The site on this DUF2384 domain-containing protein from Rhodanobacteraceae mixes greasy and charged side chains across helices and loops. A binder, here an antibody Fv, has to cover nonpolar surface without burying polar groups unpaired.

Target: MREQIAFAAFSMLEERLSDFSNMLIMGLGDRTRAVWWMCMRHRNLDGRNAYQVIADGEVDRLWEVVESLCGAPEL

Starting Fv: VH: QVQLVQSGAEVKKPGSSVKVSCKASGGTVSALIIIWVRQAPGQGLEWMGRINIILGIANYAQKFQGRVTITADKSTTTAYMELSSLRSEDTAVYYCARLRLRRSRVYVDDWGQGTLVTVSS VL: DIQMTQSPSTLSASVGDRVTITCRASQSVSTYLAWYQQKPGKAPKLLIYKATNLASGVPSRFSGSGSGTEFTLTISSLQPDDFATYYCQQTYQIYVTFGQGTKLEIK

Modelled complex:
Amino acid sequence: MREQIAFAAFSMLEERLSDFSNMLIMGLGDRTRAVWWMCMRHRNLDGRNAYQVIADGEVDRLWEVVESLCGAPEL
Amino acid sequence: QVQLVQSGAEVKKPGSSVKVSCKASGGTVSALIIIWVRQAPGQGLEWMGRINIILGIANYAQKFQGRVTITADKSTTTAYMELSSLRSEDTAVYYCARLRLRRSRVYVDDWGQGTLVTVSS
Amino acid sequence: DIQMTQSPSTLSASVGDRVTITCRASQSVSTYLAWYQQKPGKAPKLLIYKATNLASGVPSRFSGSGSGTEFTLTISSLQPDDFATYYCQQTYQIYVTFGQGTKLEIK
Repeated sequence: MREQIAFAAFSMLEERLSDFSNMLIMGLGDRTRAVWWMCMRHRNLDGRNAYQVIADGEVDRLWEVVESLCGAPEL
Repeated sequence: QVQLVQSGAEVKKPGSSVKVSCKASGGTVSALIIIWVRQAPGQGLEWMGRINIILGIANYAQKFQGRVTITADKSTTTAYMELSSLRSEDTAVYYCARLRLRRSRVYVDDWGQGTLVTVSS
Repeated sequence: DIQMTQSPSTLSASVGDRVTITCRASQSVSTYLAWYQQKPGKAPKLLIYKATNLASGVPSRFSGSGSGTEFTLTISSLQPDDFATYYCQQTYQIYVTFGQGTKLEIK
């Protein structure tokens, strides 16, 4: 995926799902890492990237994956 | 609950380095983000940096860039903060704490007990 | 970096008083604002997260309000246990910053 397209898509995510995008950046420690994380395929998302998961209506599942990656769940 | 236990107090000479450890125990969490905050006598809280223990990714406050190194050992769930080129104004209590990320809830909890570092000649 | 400025720096009050502490951010932090209480020789304790939410075990006399750049912590009826230093903190950016603190003293 070209860098320009990836960053533009993330800018749109920041407008539409600002709390989610902020959490991802905070967890990964870098906006550029968050941009590429959204584009990568993930085994725990059934081989989909995060944009596909959003399009499939599974935003809650996406939150669960990001929380397990970026922060510890409370017992 | 996660519990953070820090290494003991240290007395250092100017120009030397200090390395403070912060061991996480308890809980069954798969990832921890640890921040480091210091507090000079009679002063406020000053953030120094953070690390995601699992990813090994650290970020530093601009003031400390070049003097602080934050590392982690994920096999022991321990974070380390090393501050070099110590000066008397680095005398402070150094805290580690857990940065919590939960559905846009971002806050610091589970503070360590603090480590007094005294820099004197 | 986003600068966090608290006012007042020191506040004298009596048991039973309503007190308000303010925190101003140099640019918007949305609702990514927490409040902490610290007593001498102790680590800070979380009071409020996400600007308005009481942390577990925190008395209901504590409340938080605000968004964007202006935030307040209110203690509705001051108790002896509340004399401490209070800090606001933003976590909107990767680079966390604290306010300079507000010391709440007995009058």

All structures and binding outcomes here are computed, with no measurements behind them. Numbering runs sequentially along each chain rather than following an antibody scheme. Each mutant is built on the running best, initially the starting Fv.

The first mutant combines heavy-chain p.Leu101Ile and p.Arg102His in CDR-H3, whose original contacts are unknown because the starting Fv cannot be placed reliably. Binding to the target probably improves, and both swaps are kept. Ile101 rests on target Met23, Met26 and Cys70, while His102 packs against and hydrogen-bonds to target Glu67. Each seems chemically matched to its neighbours, but neither earns separate credit.

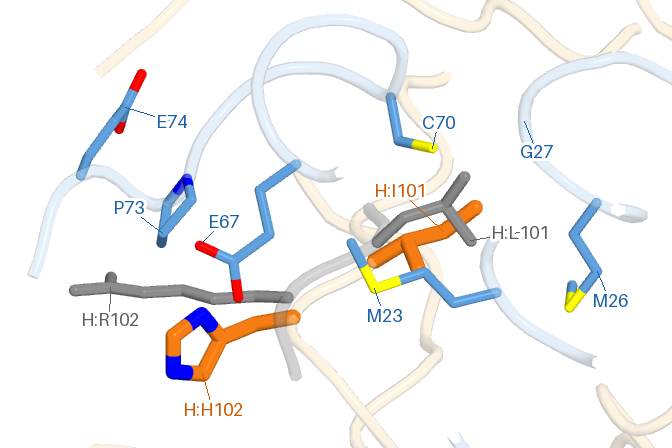
Heavy-chain p.Leu101Ile and p.Arg102His, old side chains gray and new orange, with target Met23, Met26, Glu67 and Cys70 in blue. The close-ups each come from a single predicted structure, whose polar contacts are dashed; the discussion ignores those that don't recur across predictions.

Heavy-chain p.Leu55Arg replaces a CDR-H2 leucine lying against target Leu28. Predicted binding strength shrinks sharply. No dependable pose remains, plausibly because a charge suits this greasy contact poorly.

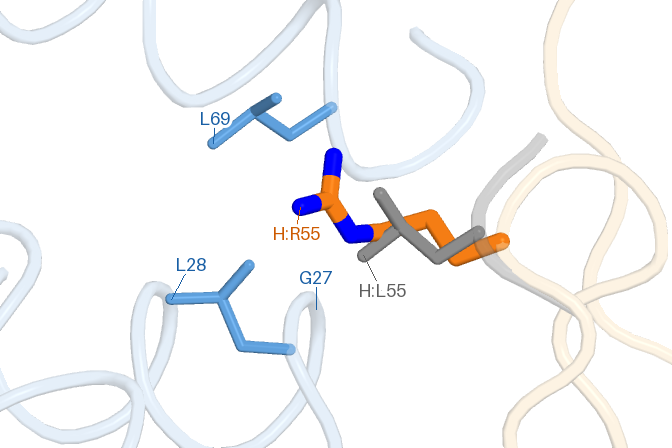
Heavy-chain p.Leu55Arg with target Gly27, Leu28 and Leu69.

Heavy-chain p.Val106Thr alters a CDR-H3 valine resting on target Met26. In the prediction, it roughly matches the running best. Threonine only grazes Met26, but its similar shape may make the hydroxyl tolerable. Valine stays.

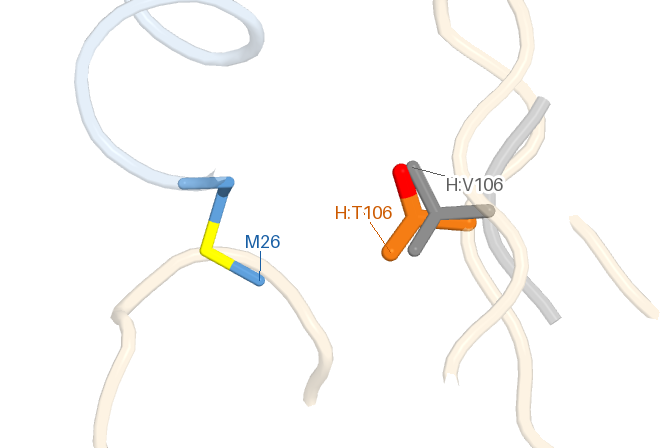
Heavy-chain p.Val106Thr beside target Met26.

Light-chain p.Tyr32Ile and p.Thr91Tyr come together. Tyr32 hydrogen-bonds to target Asp19 and leans on Asn22, while Thr91 brushes target Met26. Bearing these swaps, the binder is expected to bind far less strongly. Its placement becomes uncertain; the lost hydroxyl at 32 or added bulk at 91 could be responsible.

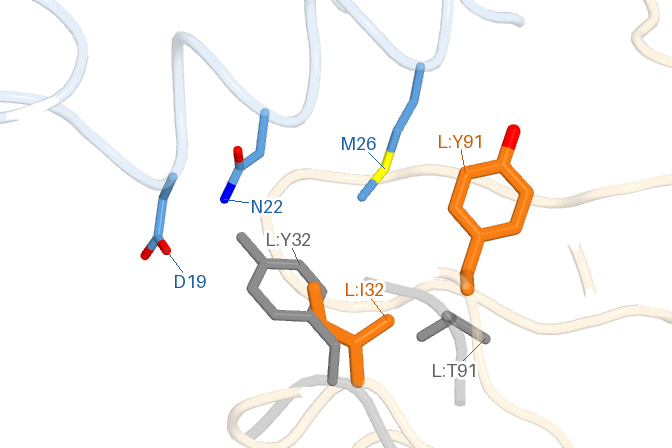
Light-chain p.Tyr32Ile and p.Thr91Tyr with target Asp19, Asn22 and Met26.

Heavy-chain p.Arg98Ser and p.Arg103Tyr replace two CDR-H3 arginines. Arg98 hydrogen-bonds to the target's Gly71 backbone; Arg103 forms salt bridges with target Asp60 and Glu67 and lies against Trp63. The modelled mutant engages the target less strongly than the running best. Ser98 makes no lasting contact, though heavy-chain Arg100 takes over the Gly71 bond. Tyr103 touches Trp63 and Glu67, with a backbone hydrogen bond to the latter, which may not repay the lost charge pairing.

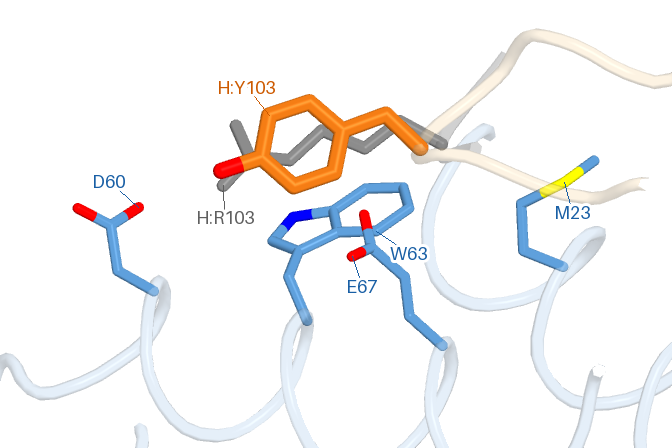
Heavy-chain p.Arg103Tyr with target Asp60, Trp63 and Glu67.

Heavy-chain p.Leu99Met and p.Val106Met change residues that respectively skim and press on target Met26. Binding probably deteriorates. No trustworthy pose emerges, so crowding by two longer side chains is only a guess.

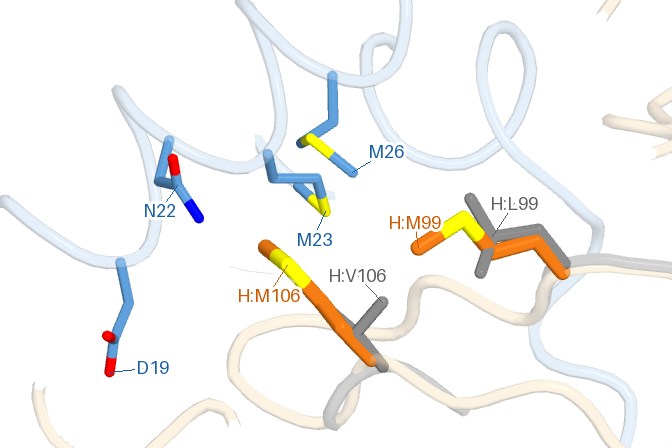
Heavy-chain p.Leu99Met and p.Val106Met with target Asn22, Met23 and Met26.

Heavy-chain p.Ile57Ala shortens a CDR-H2 side chain set against target Arg33. Computed binding strength shrinks. Alanine scarcely reaches target Leu28 and Arg33, suggesting that the larger side chain supplies useful packing.

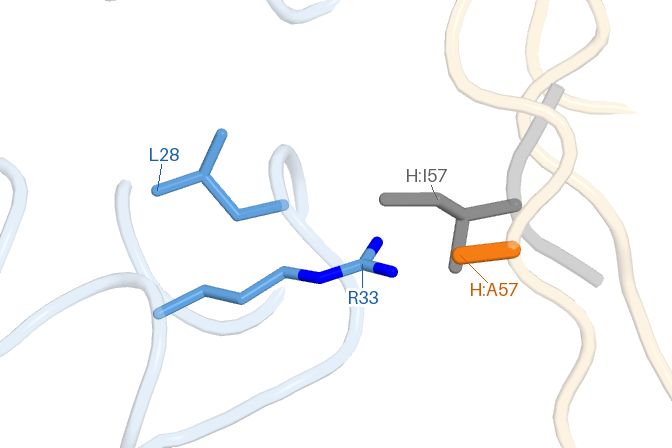
Heavy-chain p.Ile57Ala with target Leu28 and Arg33.

Heavy-chain p.Leu32Tyr changes a residue grazing target Gly71, while light-chain p.Tyr32Phe changes the partner of target Asp19 and Asn22. The pair is predicted to underperform the running best. The new tyrosine finds no stable contact, and the phenylalanine touches Asp19 and Asn22 without a hydrogen bond. That loss may contribute, despite fresh contacts elsewhere with target Pro73, Glu67 and Met26.

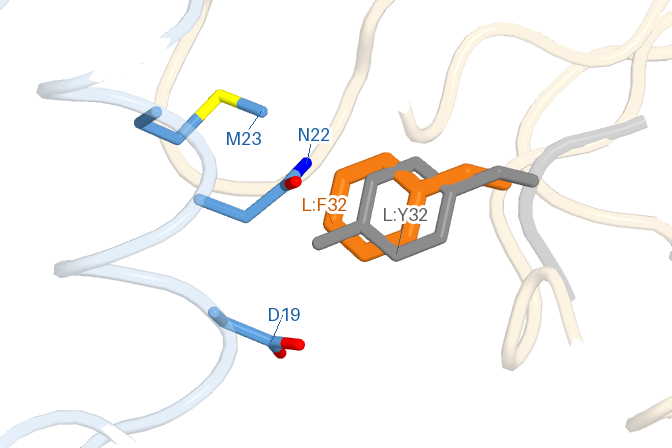
Light-chain p.Tyr32Phe with target Asp19, Asn22 and Met23.

Heavy-chain p.Leu55Tyr, at the contact with target Leu28, accompanies light-chain p.Tyr32His, at target Asp19 and Asn22. With these swaps, the binder is expected to bind less strongly. Its pose is unresolved, so contacts cannot apportion the effect.

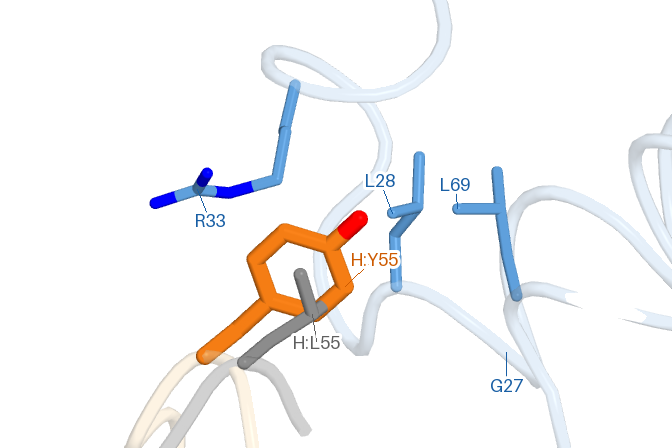
Heavy-chain p.Leu55Tyr with target Gly27, Leu28, Arg33 and Leu69.

Light-chain p.Ile94Leu reshapes a CDR-L3 side chain sitting on target Ile25 and Gly29. In the model, this mutant engages the target less strongly than the running best. It has no reliable placement, but since the two residues are isomers, the position of the branch may matter.

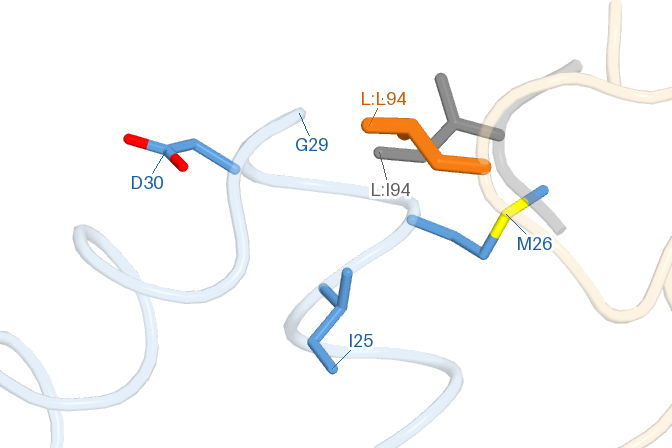
Light-chain p.Ile94Leu with target Ile25, Met26 and Gly29.

Heavy-chain p.Ile101Leu comes with p.Ser104Gly in the same loop. Ile101 covers target Met23, Met26 and Cys70, and Ser104 meets target Asp19. Binding probably persists about unchanged, and neither swap is kept. Leucine loses Cys70, and glycine only brushes target Asp19, Met23 and Trp63. New backbone-mediated hydrogen bonds may compensate, linking heavy-chain Arg103 to target Glu67 and light-chain Tyr32 to target Ser18 and Asp19.

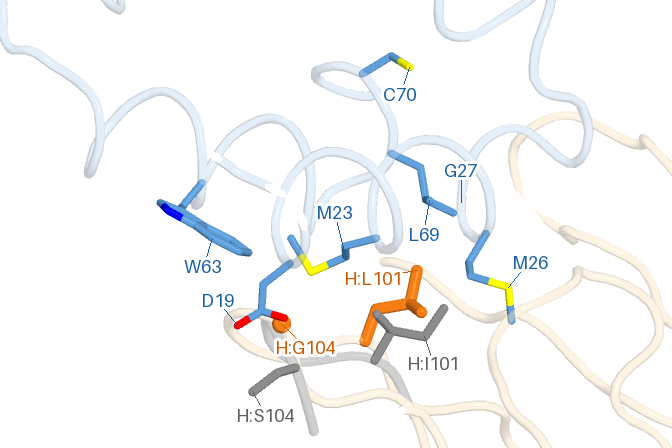
Heavy-chain p.Ile101Leu and p.Ser104Gly with target Asp19, Met23, Met26 and Cys70.

Heavy-chain p.Ile54Lys replaces a CDR-H2 residue with no consistent target contact. Predicted binding strength grows greatly, making this the running best. Lysine hydrogen-bonds to the target's Ser68 backbone, apparently supplying the reach and the donor group that isoleucine lacks.

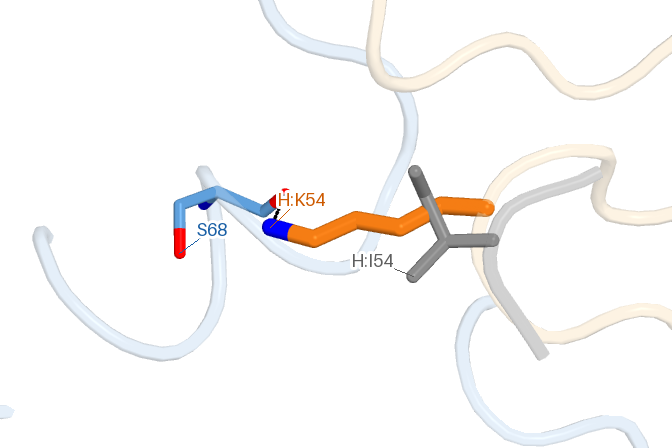
Heavy-chain p.Ile54Lys beside target Ser68.

Heavy-chain p.Thr28Asn and p.Asn52Phe are paired. Thr28 skims target Pro73 and Glu74, while Asn52 hydrogen-bonds to the target backbone at Gly27 and Leu69. The pair is computed to fall far below the running best. No convincing pose results; phenylalanine's inability to make those bonds is a plausible cause, though not an isolated one.

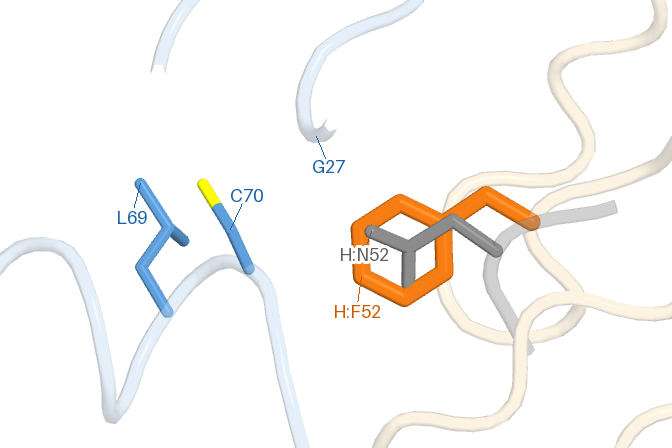
Heavy-chain p.Asn52Phe with target Gly27, Leu69 and Cys70.

Heavy-chain p.Arg103Thr replaces the arginine that now lies on target Trp63 and forms a salt bridge with Glu67. Bearing it, the binder is predicted to bind much less strongly. Threonine keeps Trp63 and hydrogen-bonds to Glu67, suggesting that neutral bonds cannot replace the charge. Heavy-chain Ala31 and Val106 also lose their respective bond to target Gly71 and packing against Met26.

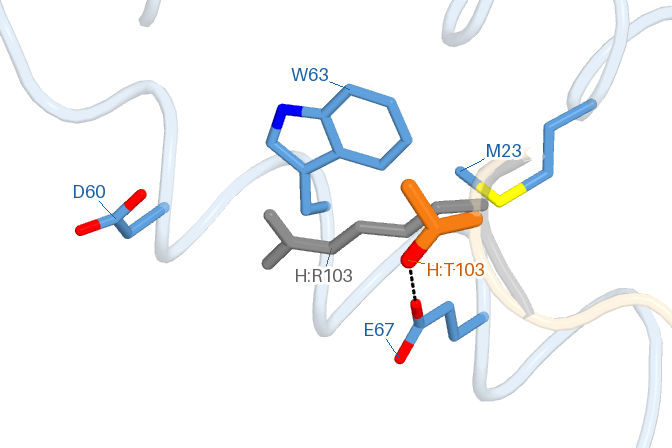
Heavy-chain p.Arg103Thr with target Asp60, Trp63 and Glu67.

Heavy-chain p.Ala31Val and p.Asn52Arg alter two partners of the target backbone: Ala31 bonds to Gly71 through its own backbone, and Asn52 to Gly27 and Leu69. Binding probably deteriorates severely. The Fv cannot be positioned with confidence, perhaps because larger side chains do not fit so near the target's main chain.

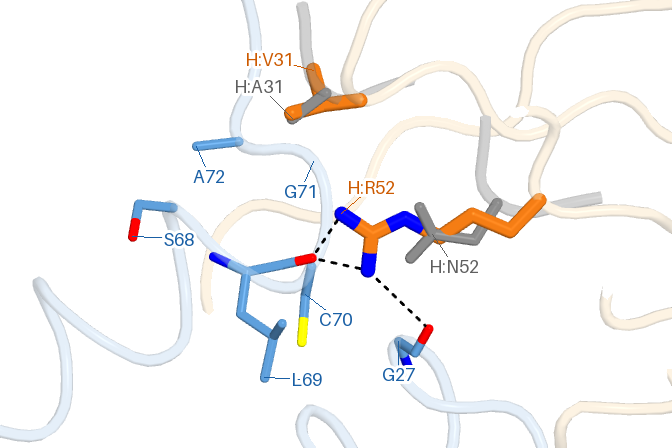
Heavy-chain p.Ala31Val and p.Asn52Arg with target Gly27, Leu69 and Gly71.

Light-chain p.Ile94Val and p.Val96Leu both fall in CDR-L3, where Ile94 touches target Ile25 and Gly29 and Val96 has no regular target partner. Modelled binding strength grows, and both swaps carry forward. Val94 retains the old contacts and adds target Met26, which Leu96 grazes. Light-chain Tyr92 gains a backbone hydrogen bond to target Asn22, while heavy-chain Val106 eases off Met26. Together the swaps may seat the loop better.

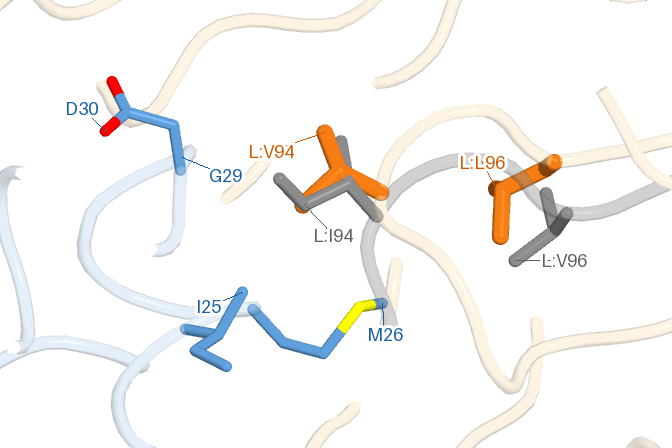
Light-chain p.Ile94Val and p.Val96Leu with target Ile25, Met26 and Gly29.

Heavy-chain p.Val106Ile enlarges the valine now just brushing target Met26. Its predicted binding about matches the running best, and it is not adopted. Isoleucine restores packing against Met26, which seems to add little.

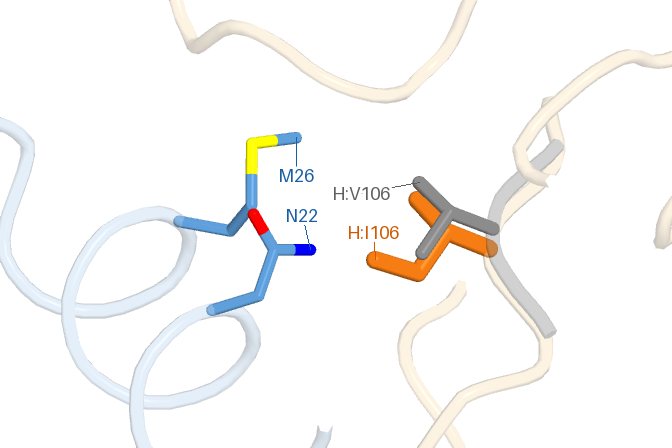
Heavy-chain p.Val106Ile with target Asn22 and Met26.

Heavy-chain p.Ile57Thr and p.Arg103Met change the residue against target Arg33 and the one spanning target Trp63 and Glu67. This mutant is expected to engage the target less strongly than the running best. Thr57 still meets Arg33 and Met103 still meets Trp63, so the missing Glu67 salt bridge is the likelier cause, though either swap could contribute.

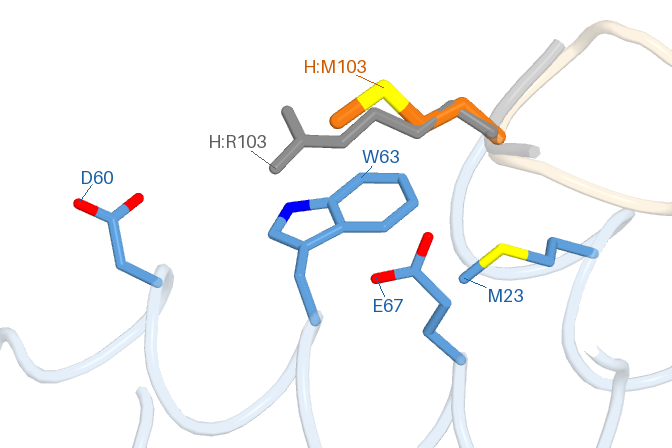
Heavy-chain p.Arg103Met with target Asp60, Trp63 and Glu67.

The best design overall carries heavy-chain p.Ile54Lys, p.Leu101Ile and p.Arg102His with light-chain p.Ile94Val and p.Val96Leu. It is predicted to bind far better than the start, with moderate confidence in the modelled interface.

Final Fv: VH: QVQLVQSGAEVKKPGSSVKVSCKASGGTVSALIIIWVRQAPGQGLEWMGRINIKLGIANYAQKFQGRVTITADKSTTTAYMELSSLRSEDTAVYYCARLRIHRSRVYVDDWGQGTLVTVSS VL: DIQMTQSPSTLSASVGDRVTITCRASQSVSTYLAWYQQKPGKAPKLLIYKATNLASGVPSRFSGSGSGTEFTLTISSLQPDDFATYYCQQTYQVYLTFGQGTKLEIK

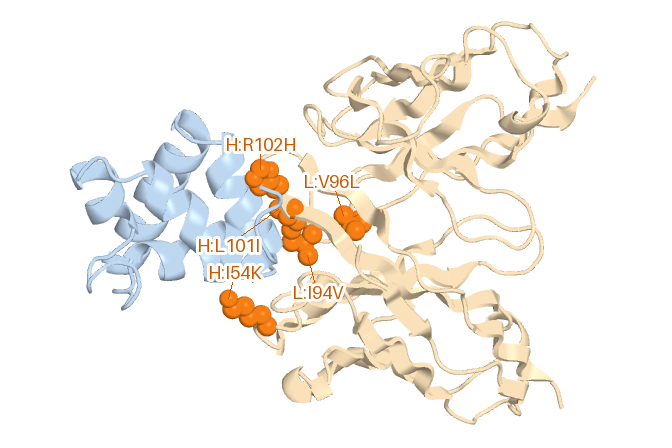
The whole final complex, target pale blue and binder pale orange, with side chains that differ from the start as orange spheres.

Against this target, the predictions favor a nonpolar centre ringed by polar contacts. Heavy-chain Ile101 and Ile33 and light-chain Val94 cover target Met23, Ile25, Met26 and Cys70. Light-chain 94 appears to prefer a beta-branched residue, best as valine alongside Leu96. Heavy-chain Leu55 and Ile57 are worth retaining, while heavy-chain 106 accepts valine, threonine or isoleucine.

Around that centre, they favor hydrogen-bond donors facing the target backbone, most clearly heavy-chain Lys54 and probably the compact Asn52, with heavy-chain Arg50 and Asn59 making similar bonds. Target Glu67 is best served by heavy-chain Arg103 with His102 beside it, and target Asp19 by light-chain Tyr32. The predictions disfavor a neutral residue at heavy-chain 103, arginine at heavy-chain 55, alanine at heavy-chain 57 and leucine at light-chain 94. Bulk at heavy-chain 52 and replacement of light-chain Tyr32 also look costly, though that evidence comes only from paired swaps.